An isoleucine just past the end of a strand sat at the heart of the site on the target, a HEPN AbiU2-like domain-containing protein from Bacteroidales. Both the first helix and the fourth strand of a 66-residue minibinder leaned on it.

Target sequence: MDDDLRKEISDFFLTDSSGYLARYRALINVFTNISTRSKILVDLLFSFECSLKSLIFLRSDSDEKSTYKIIRTHNLSNLLSKVDTANFQDIANFILDEKLDDISVGVRYTLEANVKFREHGLLGSKYYETIASYHWIDKVYQEAKKLNEFVRNESISMFGLITIINIQDIDINKLIDRENRIRNINKP

Starting binder: MSRPLTKAEKVIRALAALADRVEPPHINEDGNLEITFYMPNGSIIIVQIGPDDPDDAELIRFPLLQ

Structure prediction before any mutation:
Amino acid sequence: MDDDLRKEISDFFLTDSSGYLARYRALINVFTNISTRSKILVDLLFSFECSLKSLIFLRSDSDEKSTYKIIRTHNLSNLLSKVDTANFQDIANFILDEKLDDISVGVRYTLEANVKFREHGLLGSKYYETIASYHWIDKVYQEAKKLNEFVRNESISMFGLITIINIQDIDINKLIDRENRIRNINKP
Amino acid sequence: MSRPLTKAEKVIRALAALADRVEPPHINEDGNLEITFYMPNGSIIIVQIGPDDPDDAELIRFPLLQ
Repeated sequence: MDDDLRKEISDFFLTDSSGYLARYRALINVFTNISTRSKILVDLLFSFECSLKSLIFLRSDSDEKSTYKIIRTHNLSNLLSKVDTANFQDIANFILDEKLDDISVGVRYTLEANVKFREHGLLGSKYYETIASYHWIDKVYQEAKKLNEFVRNESISMFGLITIINIQDIDINKLIDRENRIRNINKP
Repeated sequence: MSRPLTKAEKVIRALAALADRVEPPHINEDGNLEITFYMPNGSIIIVQIGPDDPDDAELIRFPLLQ
């Protein structure tokens, strides 16, 4: 995968990661029940997911289609197995030790949240220990933010901070090719 | 009836759609139109457009660049 395509695809995932963190910050103080807390937890899970997908694309030795196939999952442990975690081992350990994979992204639907967090018609201990705990969910947020920052810093280290583009030097055929490769990334 | 976009307009619209923030266009020391895009990963893209094209001079006035 060439550097321009690698950068653009990884930036899409990093943008989504940052967007989910921004949604968390905007909503955490007003989302206070099982239905709404489950949605912002899933936003944090999506932030981890998108950060890891961005990192996998940044480091991939394969083409974009092959790389896209291996990241088609919401499972954070699976995504962690696709990259060397030595430089963010604390964050990787947090994801695994807190068993974030045990919380399905499906809990963004209120029915699924009730199945997960209610016991015998009442809110269970998992609810109080996780999404109802401001301390716990803030820790999840801080770790998702750290991972986002780690991936952002790796992208800047790889591609530089400042790129100067003269319009007269742009090759339109290369731009069209990159657009088509992105448009076809999930096709056989 | 709208006209086809120039190469510069296509690039600028694509970057503006991706960027977190876009600084207003300005004319640099060399007389080129210069537009700065702050990207989600923290990088900065600076697009430079030559002074000869009348369509490029009008880019300063487009609301899409604010």

That isoleucine was target I167, surrounded by binder K7, A8, V11, V47 and I49. Binder I44, I46 and Q48 paired backbone to backbone with the target stretch from L161 to I167, while binder L18, P40 and N41 met the neighbouring target helices. Nothing here was measured: the structures were predicted, and each change in binding reflects a computational model's scoring of them.

## Step 1: I44P

The I44P swap in the binder's fourth strand was predicted to boost binding. Isoleucine had made backbone hydrogen bonds with target L161 and T163 and rested against I162; proline, which lacks an amide hydrogen, only grazed T163. The pose shifted, bringing binder I12 onto target I167 and binder L15 onto target L175, while binder K7 traded its bonds to the target backbone at I167 and I170 for one at Q168. The new helix packing may have outweighed the lost pairing, and P44 entered the working design.

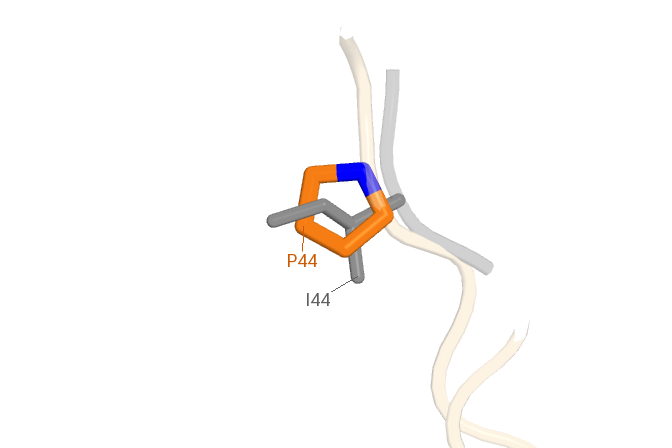
I44P with the old binder laid onto the new pose, old side chain gray and new orange; target residues, blue in close-ups, are too distant to appear here. Dashes in these pictures mark polar contacts in a single prediction; some don't hold up in repeat predictions, and the text doesn't count them.

## Step 2: V11Y

V11Y, in the first helix, was far inferior by the score and was dropped. Valine had nestled against target I167 and I170, whereas tyrosine lay against I170, I172 and L175. The binder moved, and its I46 and V47 lost touch with target I164 and I170, respectively. The ring was probably too bulky to let helix and strand sit well together.

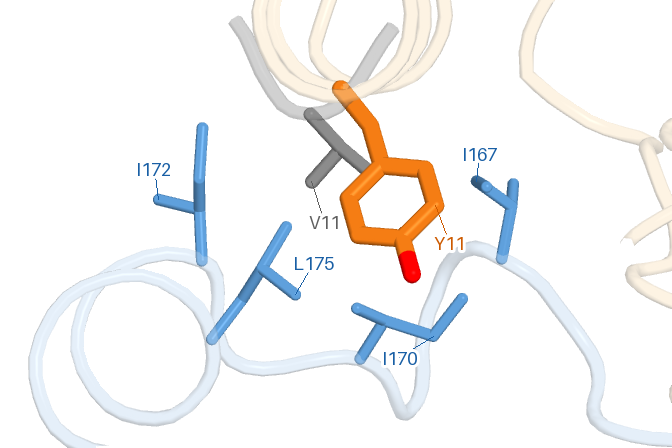
V11Y with target I167, I170, I172 and L175.

## Step 3: N41D

In the binder's loop, N41D was predicted to diminish binding sharply. In the working design, asparagine hydrogen-bonded to the backbone of target E8, lay against D11 and F12, and bonded through its own backbone to T15. The variant could not be placed reliably. Aspartate lacks the side-chain donor and would bring negative charge near two target acids, a plausible cause. N41 stayed.

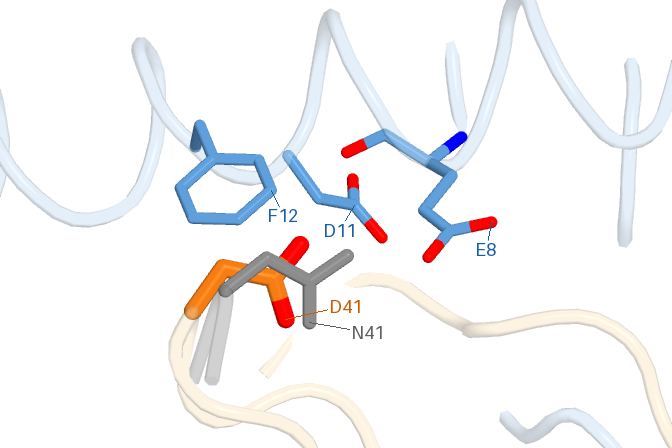
N41D laid onto the earlier design's pose, with target E8, D11 and F12.

## Step 4: L18K

The helix swap L18K was predicted to be very harmful and was discarded. Leucine had been resting on target L175 and E179. Although lysine might have paired with that glutamate, no trustworthy pose emerged, so the loss of hydrophobic packing remained only a possible explanation.

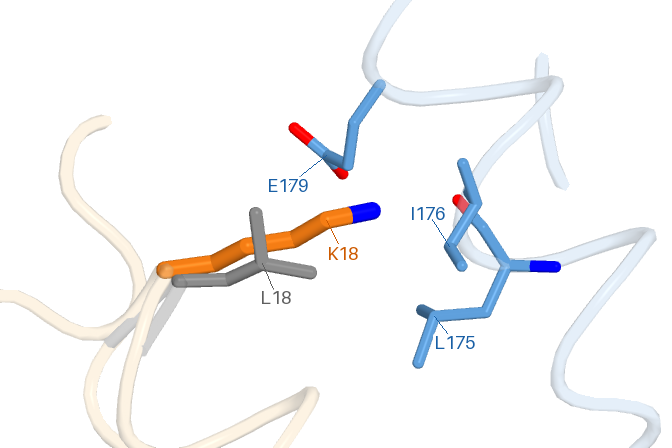
L18K laid onto the earlier design's pose, with target L175, I176 and E179.

## Step 5: I45T and Q48R

Together, the strand swaps I45T and Q48R gave a design that was markedly inferior by the score. Threonine kept isoleucine's contact with target T163 and added I165. Arginine preserved the backbone pairing and the contact with target I164, and also reached N166. Elsewhere, binder K7 lost its bond to target Q168, and binder L18 came away from target L175. Those losses may have mattered, but the blame could not be divided between the swaps, and the pair was set aside.

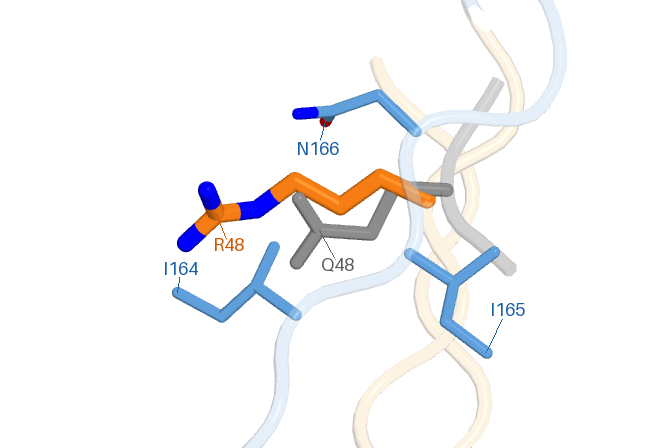
Q48R with target I164, I165 and N166.

## Step 6: K10R and P44I

Combining K10R in the helix with P44I in the strand was predicted to be helpful. Lysine had only brushed target I172; arginine lay against I176 and formed a salt bridge with E179. The restored isoleucine recovered its backbone bonds with target L161 and T163 and its contact with I162. As the pose shifted, binder K7 returned to the backbone of target I167 and I170, and the helix contacts gained in step 1 disappeared.

Both swaps were carried forward. Their shares of this gain were unclear, but the working design now differed from the start only by K10R. Arginine was therefore predicted to improve on the original lysine, probably through its new salt bridge and packing.

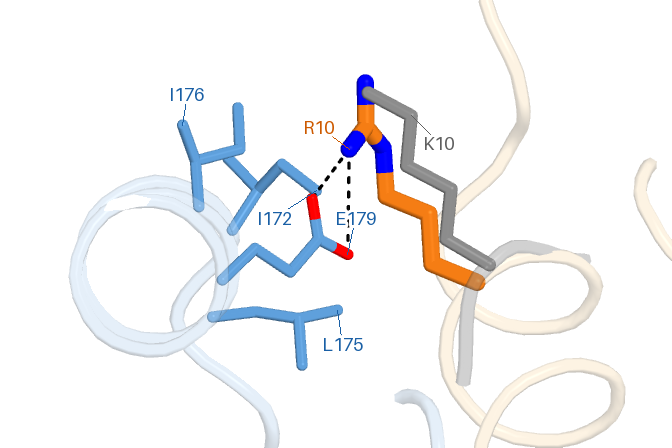
K10R with the old binder laid onto the new pose, showing target I172, L175, I176 and E179.

## Step 7: S43Q

S43Q, early in the fourth strand, left predicted binding about the same. Serine had sat against target L161, while glutamine hydrogen-bonded to the target's K7, T163 and G160 backbone. Such bonds may only repay the cost of stripping water from polar groups. The working design kept serine.

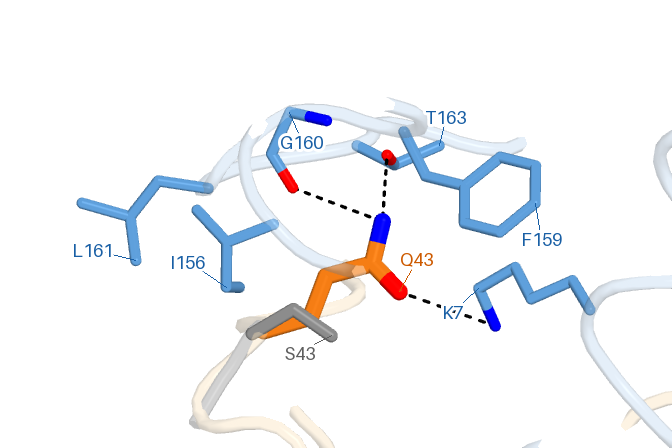
S43Q with target K7, I156, F159, G160, L161 and T163.

## Step 8: Q48V

Further along that strand, Q48V was predicted to be harmless, though it brought no gain and was not adopted. The side-chain contact moved from target I164 to N166, and the backbone bonds with I165 and I167 held. Valine suits a strand, and this position seemed to contribute mainly through its backbone.

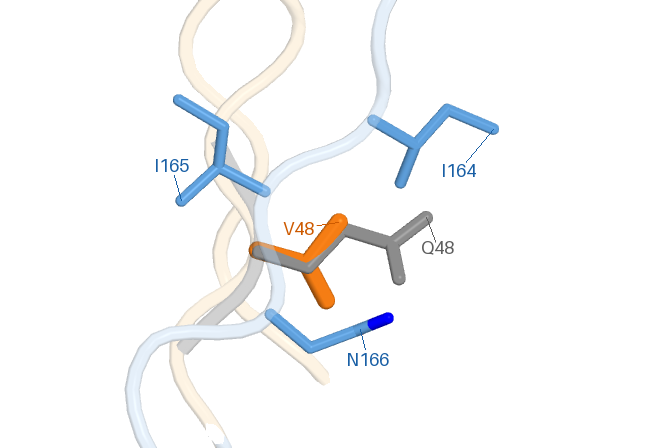
Q48V with target I164, I165 and N166.

## Step 9: D53E

The loop swap D53E made no real difference to the score. Aspartate had no consistent partner on the target, whereas the longer glutamate reached target I167 and Q168. Contact from a flexible side chain at the rim was apparently worth little, and D53 remained.

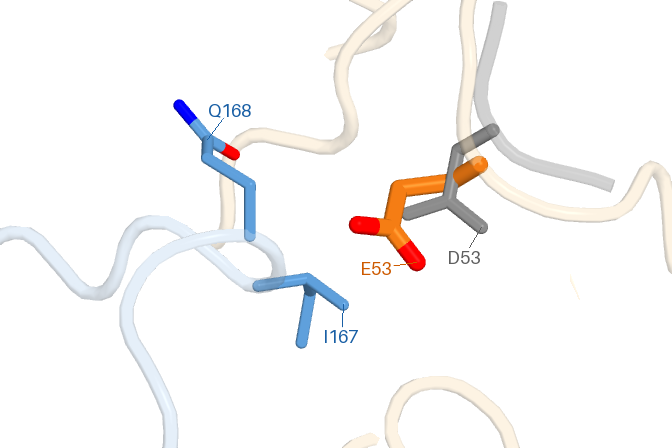
D53E with target I167 and Q168.

## Step 10: P40A and I49V

P40A in the loop and I49V in the strand were jointly predicted to be neutral. Alanine still touched target T15 but lacked proline's backbone bond to R152, and valine met target I167 as isoleucine had. Binder N41 gained a hydrogen bond to target D11, perhaps offsetting the loss. Neither swap was kept.

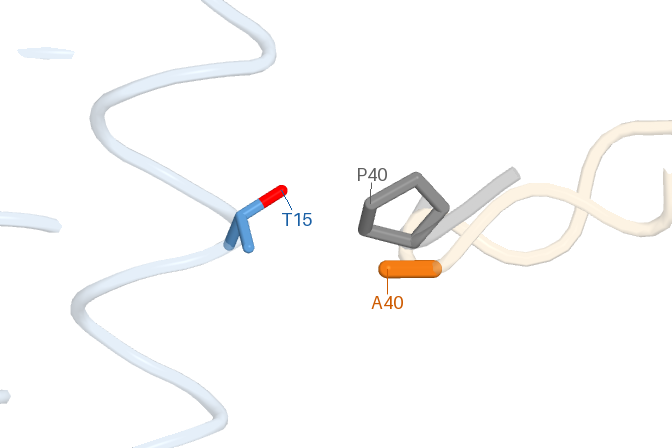
P40A with target T15.

## Step 11: L18F

L18F was predicted to diminish binding, so leucine stayed. In the working design's pose, binder L18 now rested on target F12, and phenylalanine did the same. The contacts did not explain the decline, although the poor showing of both lysine and phenylalanine suggested a preference for a medium-sized aliphatic side chain.

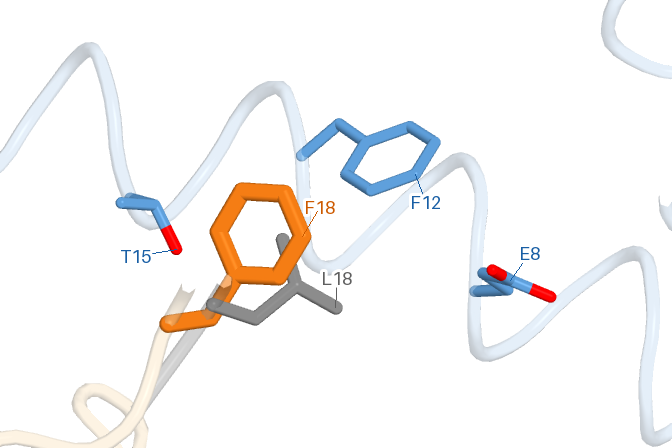
L18F with target E8, F12 and T15.

## Step 12: S43G

With S43G, the design was level with the working design by the score. Removing the side chain reduced the contact with target L161 to a glancing approach to it and I156. The serine hydroxyl thus seemed dispensable, but the swap was not carried forward.

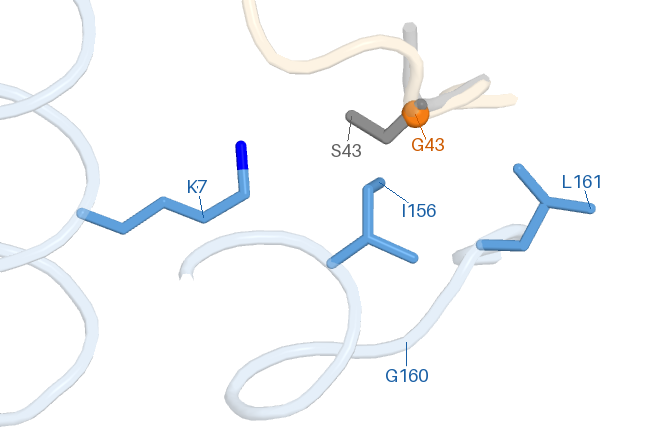
S43G with target K7, I156, G160 and L161.

## Step 13: D53M

D53M was predicted to be neither helpful nor harmful and was left out. Like glutamate, methionine reached target I167 and Q168, where aspartate had made no lasting contact. Since charged and hydrophobic replacements fared alike, this loop position probably bore little load.

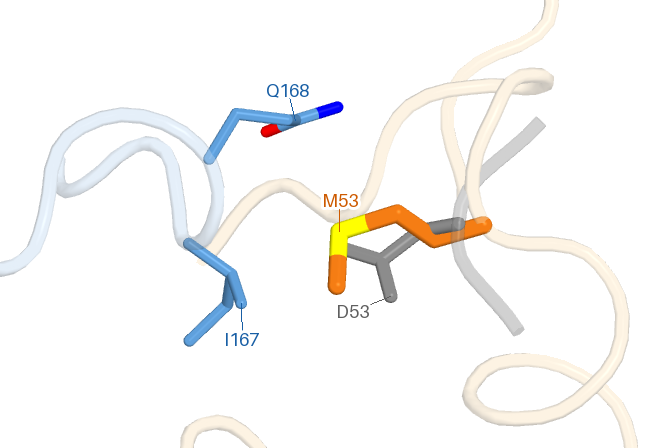
D53M with target I167 and Q168.

## Step 14: A14E and I46T

The pairing of A14E in the helix with I46T in the strand was predicted to diminish binding greatly. Alanine had just skimmed target E8, and glutamate put a like charge beside it. Threonine retained the backbone bonds with target T163 and I165, but offered less hydrophobic surface. Binder R10 also lost its packing against target I176, as did binder V11 against target L175. Repulsion may have disturbed the helix, though neither swap was tested alone. Both were dropped.

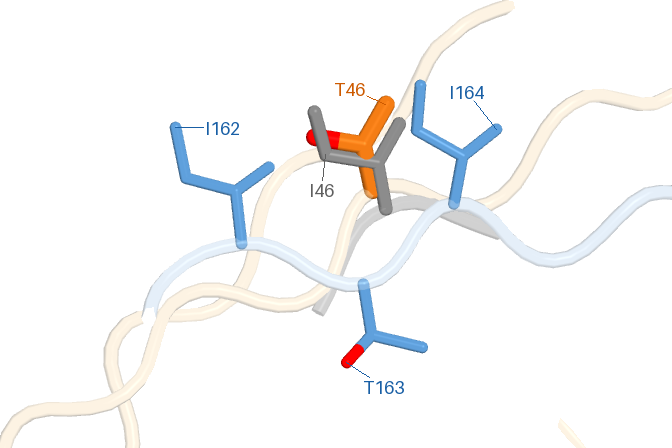
I46T with target I162, T163 and I164.

## Step 15: S43L

By the score, S43L was far inferior, and serine was retained. Serine had rested against target L161, but the leucine variant had no dependable pose to inspect. Size alone was an unlikely cause, since glutamine had been tolerated. A branched, nonpolar side chain may have fitted poorly among the polar groups that glutamine could bond with.

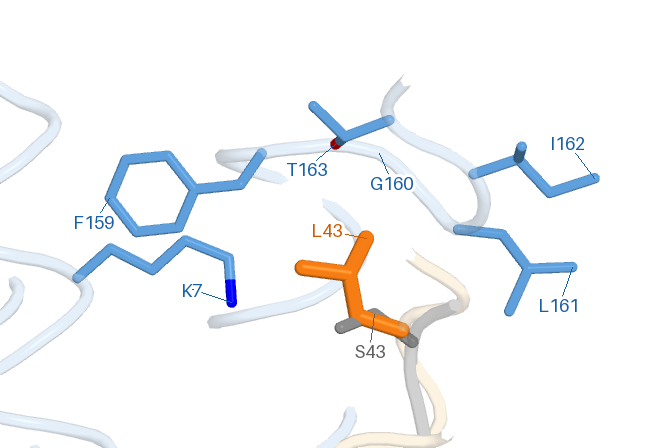
S43L laid onto the earlier design's pose, with target K7, F159, G160, L161, I162 and T163.

## Step 16: I45T

On its own, I45T was predicted to boost binding and joined the working design. Threonine lay against target I165 just as isoleucine had, so the contacts offered no clear reason. It may have kept the branching that strands favor while better suiting a partly exposed spot. The result cast suspicion on Q48R in step 5, although that binder had also carried K10 and P44 and sat differently.

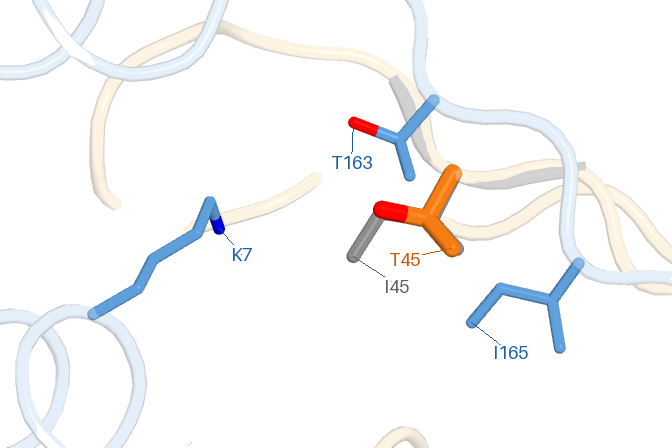
I45T with target K7, T163 and I165.

## What the predictions favored

The overall best design came from step 16 and differed from the start by K10R and I45T. It was far superior to the start by the score, and its interface was predicted with confidence.

Final binder: MSRPLTKAERVIRALAALADRVEPPHINEDGNLEITFYMPNGSITIVQIGPDDPDDAELIRFPLLQ

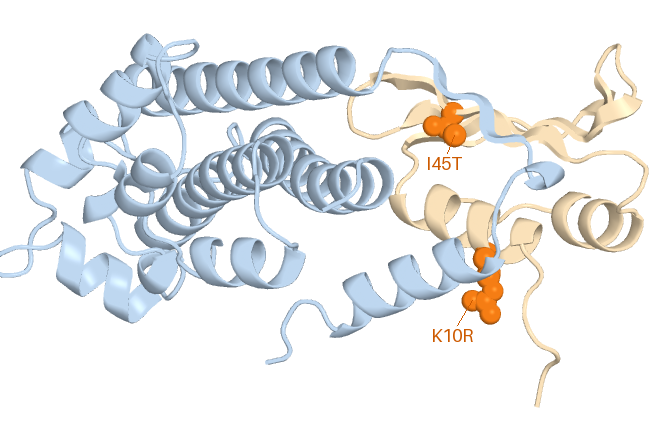
The whole final complex, with the target pale blue, the binder pale orange, and the K10R and I45T side chains as orange spheres.

The predictions favored a binder whose I44, I46 and Q48 paired through their backbones with the target strand, with threonine at 45 against target I165. Pairing at 44 could be given up in a shifted pose. Around target I167, they favored compact hydrophobic side chains at binder 8, 11, 47 and 49, with binder K7 bonding to the target backbone and R10 reaching target E179. Leucine at binder 18 and a neutral amide at 41 completed the contacts with the target helices.

Extra contacts from binder 43 or 53 brought no predicted benefit. The model disfavored aromatic rings at binder 11 and 18, lysine at 18 and leucine at 43. It also argued against acids near the target's E8 and D11, clearly at binder 41 and more tentatively at 14.